The target is an HTH luxR-type domain-containing protein from an unclassified Mesorhizobium.

Target sequence, possibly a single domain: MPSPTILTRLFDLSPAEARLAAALASGDSLGVAATNANITYRTASTYLGRIFDKTGTHHQAQLVALLKGAYVPVAPSKGE

Starting antibody Fv, numbered sequentially along each chain: VH: DVQLQESGPSLVKPSQTLSLTCSVTGDSIEDDAFSWIRKFPGNRLEYMGYVHNPGDKDYNPSLKSRISITRDTSKNQYYLDLNSVTTEDTATYYCANDSEDYWGQGTLVTVSA VL: DIVLTQSPATLSVTPGNSVSLSCRASQSVGRQLHWYQQKSHESPRLLIKYARILESGIPSRFRGRGRGTRFRLSINSVETEDFGMYFCQQSNEDSVTFGGGTKLEIK

Modelled complex:
Amino acid sequence: MPSPTILTRLFDLSPAEARLAAALASGDSLGVAATNANITYRTASTYLGRIFDKTGTHHQAQLVALLKGAYVPVAPSKGE
Amino acid sequence: DVQLQESGPSLVKPSQTLSLTCSVTGDSIEDDAFSWIRKFPGNRLEYMGYVHNPGDKDYNPSLKSRISITRDTSKNQYYLDLNSVTTEDTATYYCANDSEDYWGQGTLVTVSA
Amino acid sequence: DIVLTQSPATLSVTPGNSVSLSCRASQSVGRQLHWYQQKSHESPRLLIKYARILESGIPSRFRGRGRGTRFRLSINSVETEDFGMYFCQQSNEDSVTFGGGTKLEIK
Repeated sequence: MPSPTILTRLFDLSPAEARLAAALASGDSLGVAATNANITYRTASTYLGRIFDKTGTHHQAQLVALLKGAYVPVAPSKGE
Repeated sequence: DVQLQESGPSLVKPSQTLSLTCSVTGDSIEDDAFSWIRKFPGNRLEYMGYVHNPGDKDYNPSLKSRISITRDTSKNQYYLDLNSVTTEDTATYYCANDSEDYWGQGTLVTVSA
Repeated sequence: DIVLTQSPATLSVTPGNSVSLSCRASQSVGRQLHWYQQKSHESPRLLIKYARILESGIPSRFRGRGRGTRFRLSINSVETEDFGMYFCQQSNEDSVTFGGGTKLEIK
């Protein structure tokens, strides 16, 4: 199962956006996720909008499912 | 469910401080952000600011010199203080939580001599 | 700072017809654009967040779209309960502002 960090990198998230996405994937509300990511609530709301845009998801539950391993695996070239 | 209710004076004289209270009942609110919004005569809405926790608050730049938004988590209450009011501050004032779209019913405040 | 211009200011429609309301931002807000409905003597109600996400309990005849500076709210087959004021709101890192509103009224 890919880590939240690996999944967020597939979507070109910034490090700050990836940290927020990981907190939301753990089931945190946006406010708790903001606190845990050490950012303001307003910044978290902005990042969430960017995360939706970059992941192609339309609400938090869909995002969480994508990050927690409902994601269809990427088929990279052989080498693993 | 969460319920929000604004309370405070309905009439304030110019140059005084407008002080309002938002009382919150229901489920956990300590991790939410809470905002104050006002609606002027003529249906224009203005966002005034929010508080999330003591280190996480911000204000509309046009109000920044005279506004304070604070919270008392032990009472589940949020406060608006607006200093040096004029008649242009006459509006219906709402409190709302930003994460769950709960709004109070609003309270009309008139600033008049 | 960021100005939201809503057009038209008033839109008269016969129930059953479809409408589209516009919101233009003076600079890009990405997808940080939200739509509210306010009926007479009621508090505002969130319809759509982050430009396209329909809030729980909002009928599917409402649809939001757009990003950057140009956004639209569509209502397919307007119902009598849809009449009232509609506001767009932007919320970037620096500020939160509302548009001037569009009044949707019966023709």

All structures and binding outcomes here are computational predictions, and none has been measured.

## Light-chain R31K

R31K replaces light-chain Arg31, a CDR-L1 residue lying against target Asp53. Predicted affinity increases, and this mutant becomes the parent sequence. Lys31 keeps the contact and adds a salt bridge to Asp53. Both side chains are positive, so the slimmer lysine may simply fit this acidic spot more comfortably.

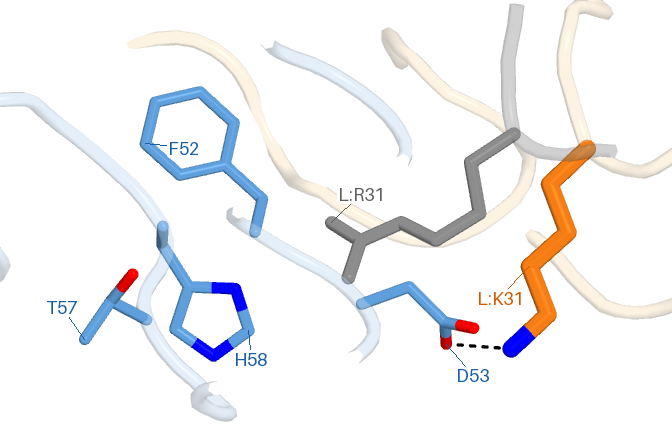
Light-chain R31K near target Phe52, Asp53 and His58, with the old side chain gray, the new one orange and target residues blue. In every panel, a dashed line is a polar contact in that particular model; the text goes by what most predictions agree on, which may be fewer bonds.

## Heavy-chain Y50K

Heavy-chain Tyr50, in CDR-H2, rests on target Tyr41 and Arg42. Y50K is predicted to impair binding severely, and no reliable complex emerges. Lysine probably cannot substitute for the broad aromatic surface, and its charge may also repel Arg42.

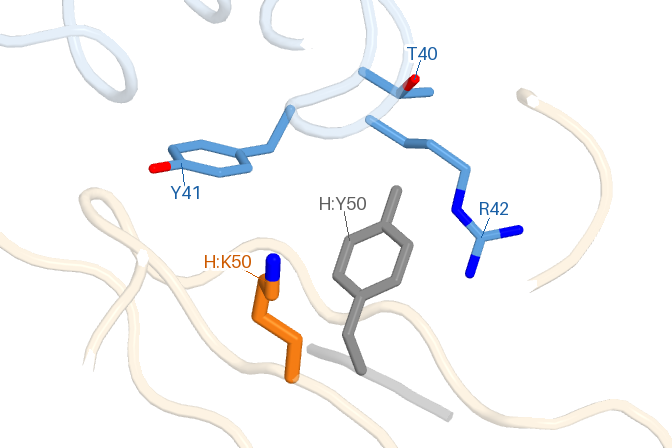
Heavy-chain Y50K beside target Thr40, Tyr41 and Arg42.

## Heavy-chain D31E and D32G

In CDR-H1, heavy-chain Asp31 touches target Gly31 and Val32, while Asp32 grazes target Tyr41. With D31E and D32G, predicted affinity is essentially unchanged, so the parent sequence stays. Glu31 retains the Val32 contact and Gly32 has no lasting partner, suggesting some tolerance at this edge.

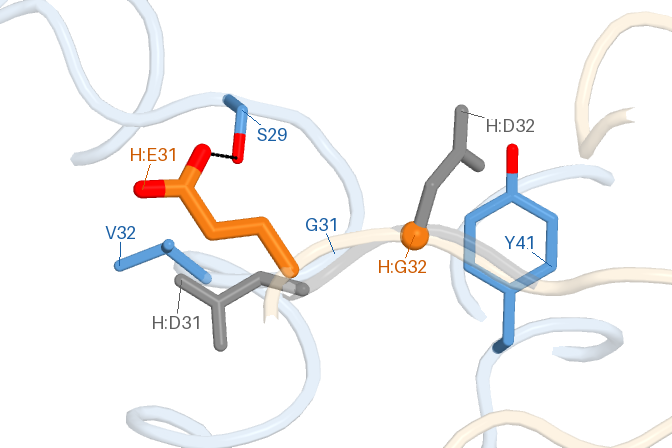
Heavy-chain D31E and D32G near target Gly31, Val32 and Tyr41.

## Light-chain R52Y

R52Y changes light-chain Arg52, a CDR-L2 residue with no consistent target contact. The mutant is level with the parent by the score and is not kept. Tyr52 only brushes target Phe52, Asp53 and His58, probably burying too little surface to matter.

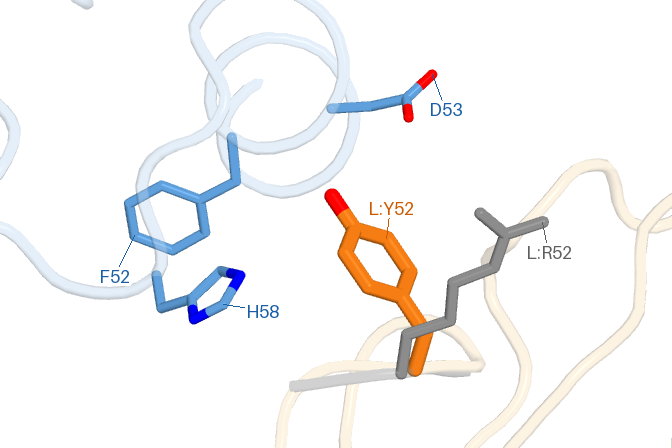
Light-chain R52Y near target Phe52, Asp53 and His58.

## Heavy-chain D56E and D98P

Heavy-chain Asp56, in CDR-H2, contacts target Thr40 and Tyr41 and hydrogen-bonds to the Tyr41 backbone. Asp98, in CDR-H3, just reaches Tyr41. Combining D56E and D98P gives a poorer predicted binder.

Glu56 preserves the aspartate's contacts, but Pro98 has none that persist. Target Arg42 loses its packing with heavy-chain Tyr50 and gains a hydrogen bond to the light-chain Glu93 backbone. Proline may distort CDR-H3, though either replacement could be responsible.

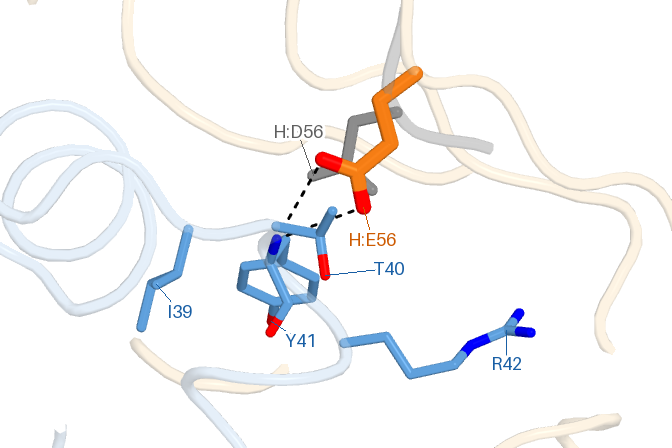
Heavy-chain D56E beside target Thr40, Tyr41 and Arg42.

## Heavy-chain H52W and light-chain V96W

H52W enlarges heavy-chain His52, which sits in CDR-H2 against target Gly31 and Tyr41. V96W enlarges light-chain Val96, which skims target Arg42 from CDR-L3. The mutant is inferior by the score.

Heavy-chain Trp52 keeps both contacts and hydrogen-bonds to target Thr35, while light-chain Trp96 lies on Arg42. However, heavy-chain Asp31 leaves target Val32, and light-chain Tyr50 loses a hydrogen bond to target Ser45. The added bulk may shift the whole interface, so that local gains cost contacts elsewhere.

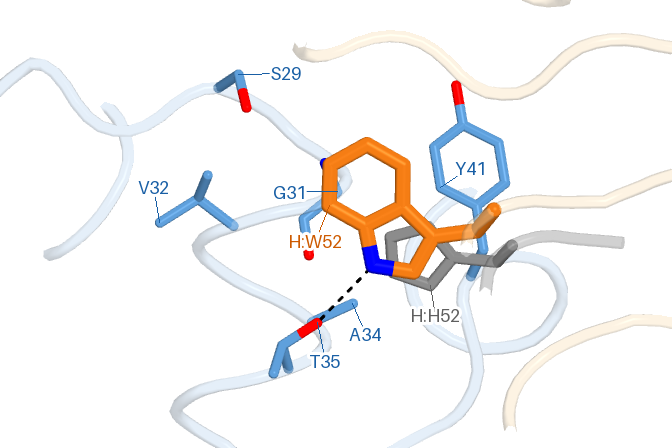
Heavy-chain H52W near target Gly31, Thr35 and Tyr41.

## Light-chain Y50R and S91R

Light-chain Tyr50, in CDR-L2, hydrogen-bonds to target Ser45 and covers Gly49 and Phe52. Light-chain Ser91, in CDR-L3, lightly touches target Thr46. Y50R with S91R leaves predicted affinity about where it was, and neither is retained.

Arg50 still meets Phe52, and it bonds to target Asp53 and the Thr57 backbone. Arg91 finds no stable partner. The tyrosine's Ser45 bonds disappear, as does the salt bridge from light-chain Lys31 to Asp53, so gains and losses plausibly cancel.

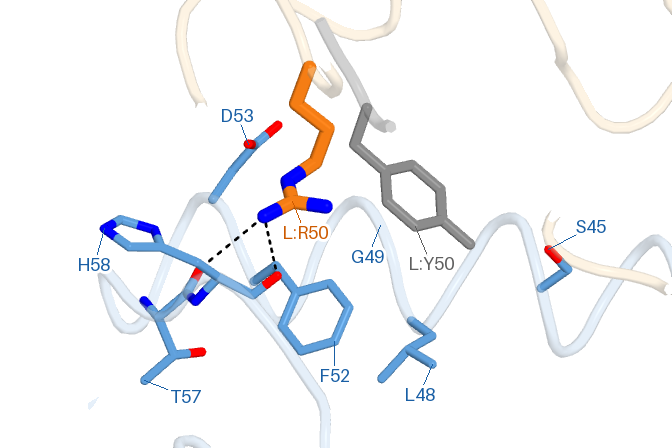
Light-chain Y50R near target Ser45, Gly49, Phe52, Asp53 and Thr57.

## Heavy-chain A33Y and light-chain I53F

A33Y replaces heavy-chain Ala33, tucked against target Tyr41 in CDR-H1. I53F replaces light-chain Ile53, which meets target Phe52 and His58 from CDR-L2. Predicted affinity decreases sharply, with no trustworthy binding arrangement. Either new ring could crowd a site already filled by a smaller side chain.

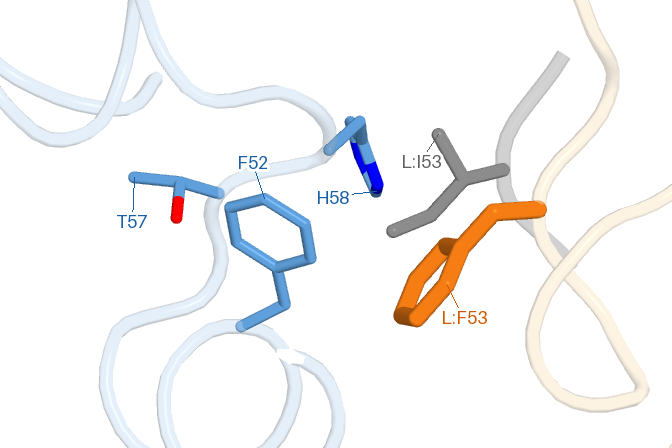
Light-chain I53F beside target Phe52, Thr57 and His58.

## Heavy-chain Y50P and light-chain S95L

Y50P removes the heavy-chain ring lying on target Tyr41 and Arg42, while S95L alters light-chain Ser95, a CDR-L3 residue at the fringe of Arg42. This is a much poorer predicted binder, and its position on the target is uncertain. Losing Tyr50 is a likely cause, given Y50K, but Leu95 may contribute.

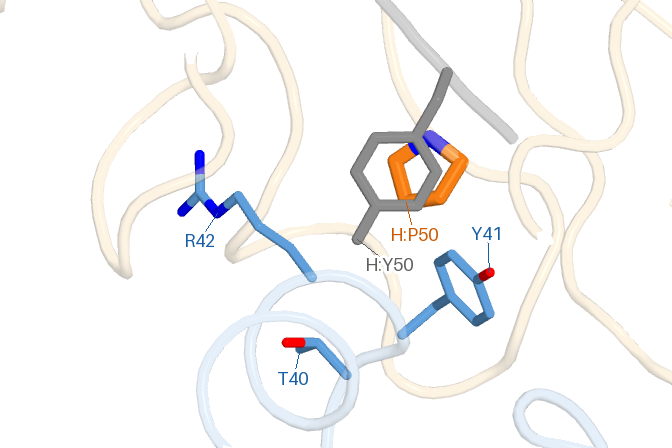
Heavy-chain Y50P beside target Thr40, Tyr41 and Arg42.

## Heavy-chain D98Y and light-chain V96T

Heavy-chain Asp98 and light-chain Val96 make only glancing contact with target Tyr41 and Arg42, respectively. Together, D98Y and V96T are predicted to improve binding, and both enter the parent sequence.

Tyr98 spreads across target Tyr41, Arg42 and Ser45, while Thr96 hydrogen-bonds to Arg42. The light-chain Asn92 backbone also bonds to Arg42, and light-chain Glu93 forms a salt bridge with target Arg50. These gains apparently outweigh the packing lost between heavy-chain Tyr50 and Tyr41, and between heavy-chain Asp58 and Arg42. A broad ring and a valine-sized polar residue seem to suit this site, although their separate effects are unknown.

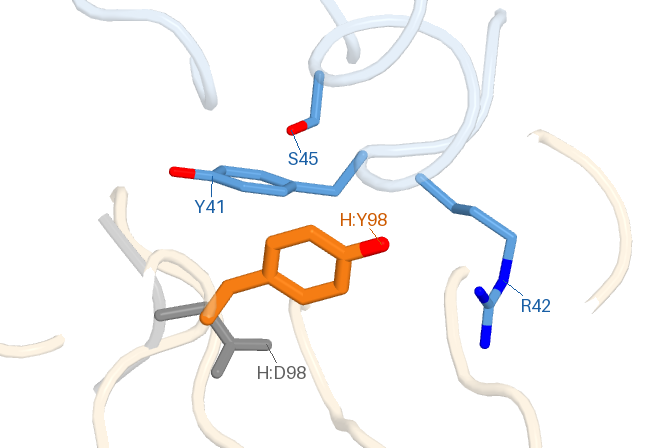
Heavy-chain D98Y with target Tyr41, Arg42 and Ser45.

## Light-chain L54R

Light-chain Leu54, in CDR-L2, has no regular target partner. L54R makes no appreciable difference by the score and is set aside. Arg54 likewise stays clear of the target, which probably explains why its charge matters little.

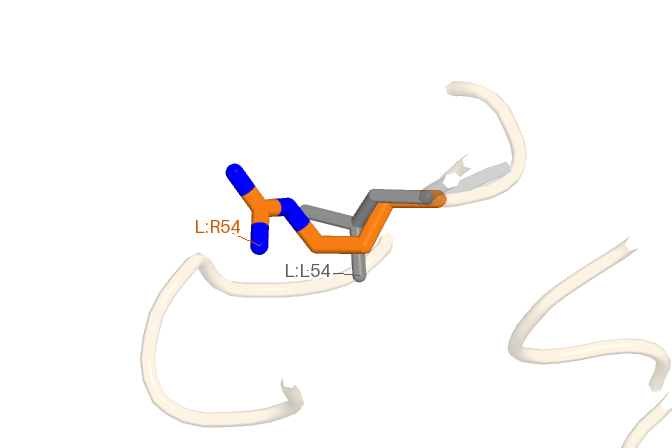
Light-chain L54R, with no target residue close enough to draw.

## Heavy-chain Y50Q and light-chain N92H

Y50Q and N92H change two neighbors of target Arg42: heavy-chain Tyr50 lies against it, and light-chain Asn92 bonds to it through the CDR-L3 backbone. The pair is predicted to impair binding greatly, leaving no dependable model of the complex. Glutamine is neutral, so the recurring problem at heavy-chain position 50 may be the missing ring, though His92 could share the blame.

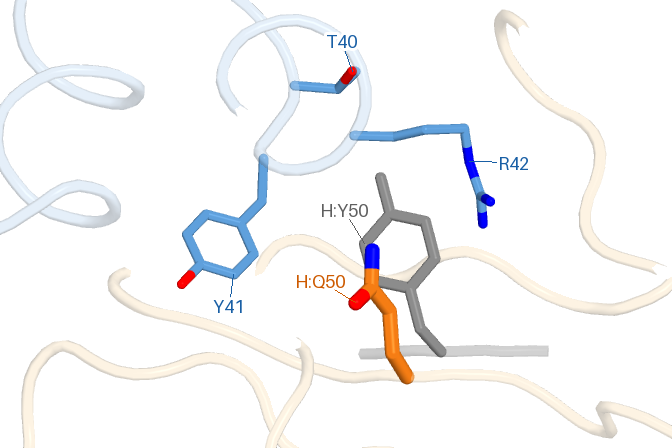
Heavy-chain Y50Q near target Thr40, Tyr41 and Arg42.

## Light-chain R52Y on the current parent

Light-chain Arg52 still lacks a lasting target contact when R52Y is repeated. Predicted affinity hardly moves, and the parent sequence stands. Tyr52 skims target Phe52, Asp53, Thr57 and His58, and light-chain framework Arg67 gains a salt bridge to Asp53. These peripheral contacts seem to add little.

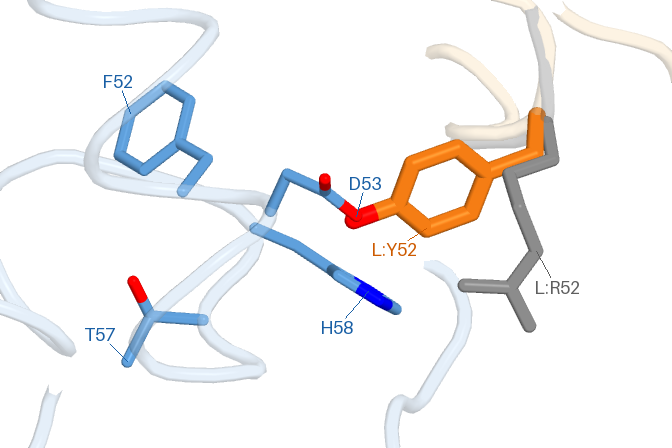
Light-chain R52Y beside target Phe52, Asp53, Thr57 and His58.

## Heavy-chain A33W and H52I

Heavy-chain Ala33 and His52 both border target Tyr41, and His52 also touches target Gly31. With A33W and H52I, the mutant is far inferior by the score and cannot be placed with confidence. Tryptophan may occupy space that Tyr41 needs, while branched isoleucine may fit less well than flat histidine.

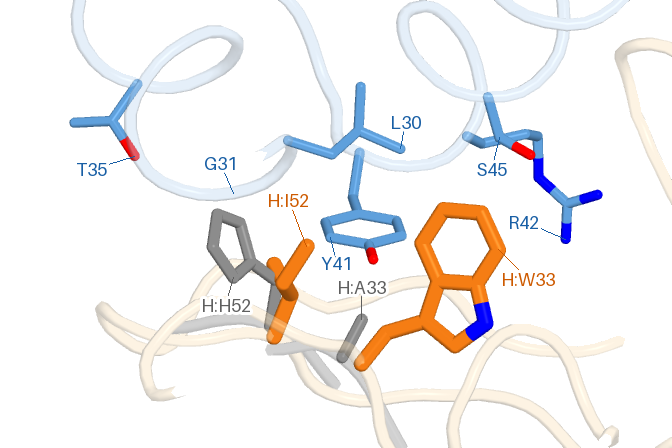
Heavy-chain A33W and H52I laid onto the parent's pose, near target Gly31, Tyr41 and Arg42.

## Heavy-chain A33G and light-chain K31R

A33G removes the heavy-chain methyl group touching target Tyr41, and K31R reverts the light-chain lysine paired with target Asp53. Predicted affinity decreases steeply.

Gly33 scarcely reaches Tyr41, whereas Arg31 keeps the salt bridge, so that bond alone cannot explain lysine's earlier advantage. The reversion may cost something, but the size of the drop suggests that glycine also leaves a gap or loosens CDR-H1.

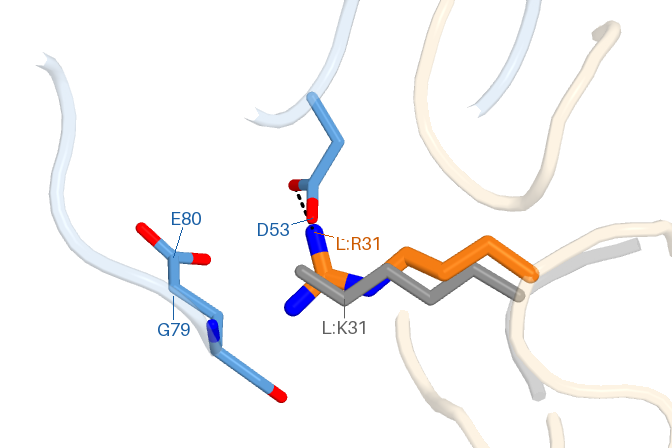
Light-chain K31R with target Asp53, Gly79 and Glu80.

## Heavy-chain D32L and D56W

Heavy-chain Asp32 now hydrogen-bonds to target Tyr41, while Asp56 touches target Thr40 and bonds to the Tyr41 backbone. D32L with D56W yields a far poorer predicted binder, without a credible bound structure. Neither new side chain can accept those hydrogen bonds, and tryptophan may also crowd Thr40. The two effects cannot be separated.

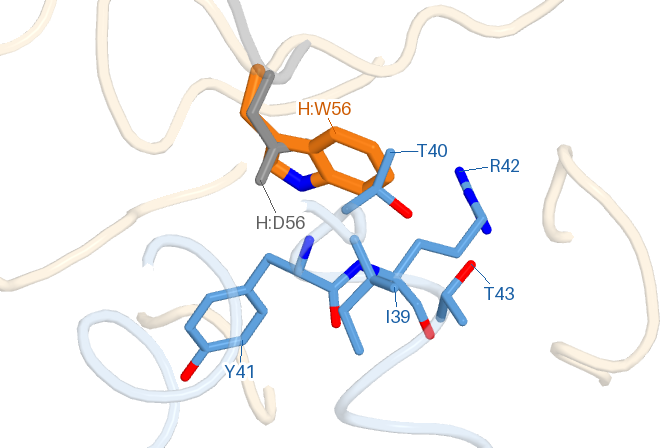
Heavy-chain D56W laid onto the parent's pose, near target Thr40, Tyr41 and Arg42.

## Heavy-chain S99E and E100L

S99E and E100L replace heavy-chain Ser99 and Glu100, CDR-H3 residues that make no sustained target contact. The mutant is superior by the score and becomes the parent sequence.

Glu99 lies against target Tyr41 and hydrogen-bonds to it, while Leu100 stays off the target. Heavy-chain Asp32 gives up its own bond to Tyr41, heavy-chain Asp31 gains contact with target Gly31, and light-chain Gln32 loses packing on target Thr46. Glutamate's reach may offer Tyr41 a better partner, though Leu100 could help by shaping the loop.

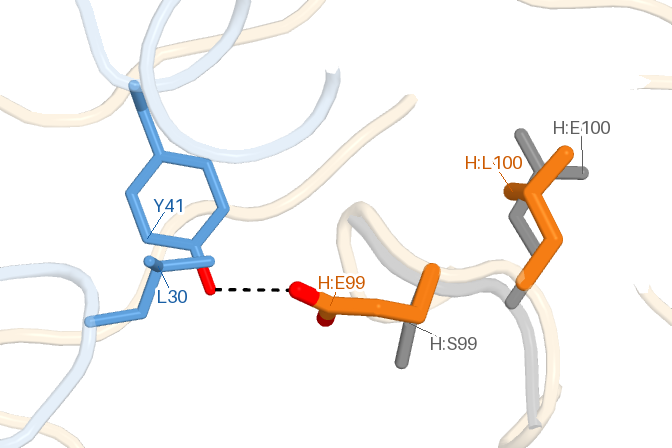
Heavy-chain S99E and E100L near target Leu30 and Tyr41.

## Light-chain L54R on the current parent

L54R again replaces light-chain Leu54, which remains out of contact with the target. The mutant is a comparable predicted binder and is not adopted. Arg54 also finds no partner, suggesting that this position lies outside the interface.

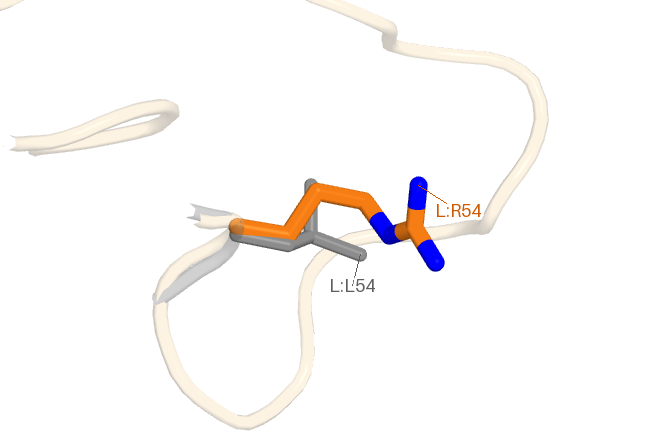
Light-chain L54R, with no target residue within drawing range.

## What the target favors

The best design carries heavy-chain D98Y, S99E and E100L with light-chain R31K and V96T. It is a far better predicted binder than the starting antibody, and its interface is modelled with confidence.

Final sequence: VH: DVQLQESGPSLVKPSQTLSLTCSVTGDSIEDDAFSWIRKFPGNRLEYMGYVHNPGDKDYNPSLKSRISITRDTSKNQYYLDLNSVTTEDTATYYCANYELDYWGQGTLVTVSA VL: DIVLTQSPATLSVTPGNSVSLSCRASQSVGKQLHWYQQKSHESPRLLIKYARILESGIPSRFRGRGRGTRFRLSINSVETEDFGMYFCQQSNEDSTTFGGGTKLEIK

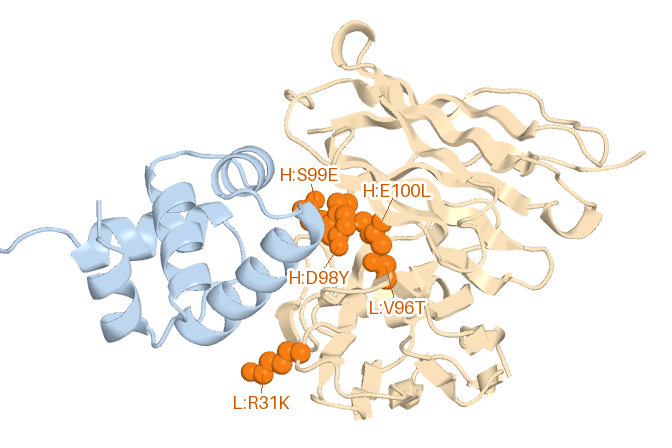
The final complex, with the target pale blue, the binder pale orange and side chains that differ from the start as orange spheres.

The predictions favor a close fit around target Tyr41 and Arg42. Around Tyr41, they favor small heavy-chain Ala33, flat His52, aromatic Tyr98 and the hydrogen-bond acceptors Asp56 and Glu99. Arg42 appears to want the rings of heavy-chain Tyr50 and Tyr98, the negative charge of heavy-chain Asp58, and hydrogen bonds from light-chain Thr96 and the nearby backbone.

Farther along the target, the favored partners are light-chain Lys31 for Asp53, Glu93 for Arg50, Tyr50 for Gly49 and Phe52, and Ile53 for His58. Light-chain positions 52 and 54 show no clear preference among the residues tried.

The predictions argue against removing the heavy-chain Tyr50 ring. They also discourage enlarging or shrinking heavy-chain Ala33, and placing tryptophan at heavy-chain 52 or 56 or light-chain 96, although these cautions rest on paired replacements.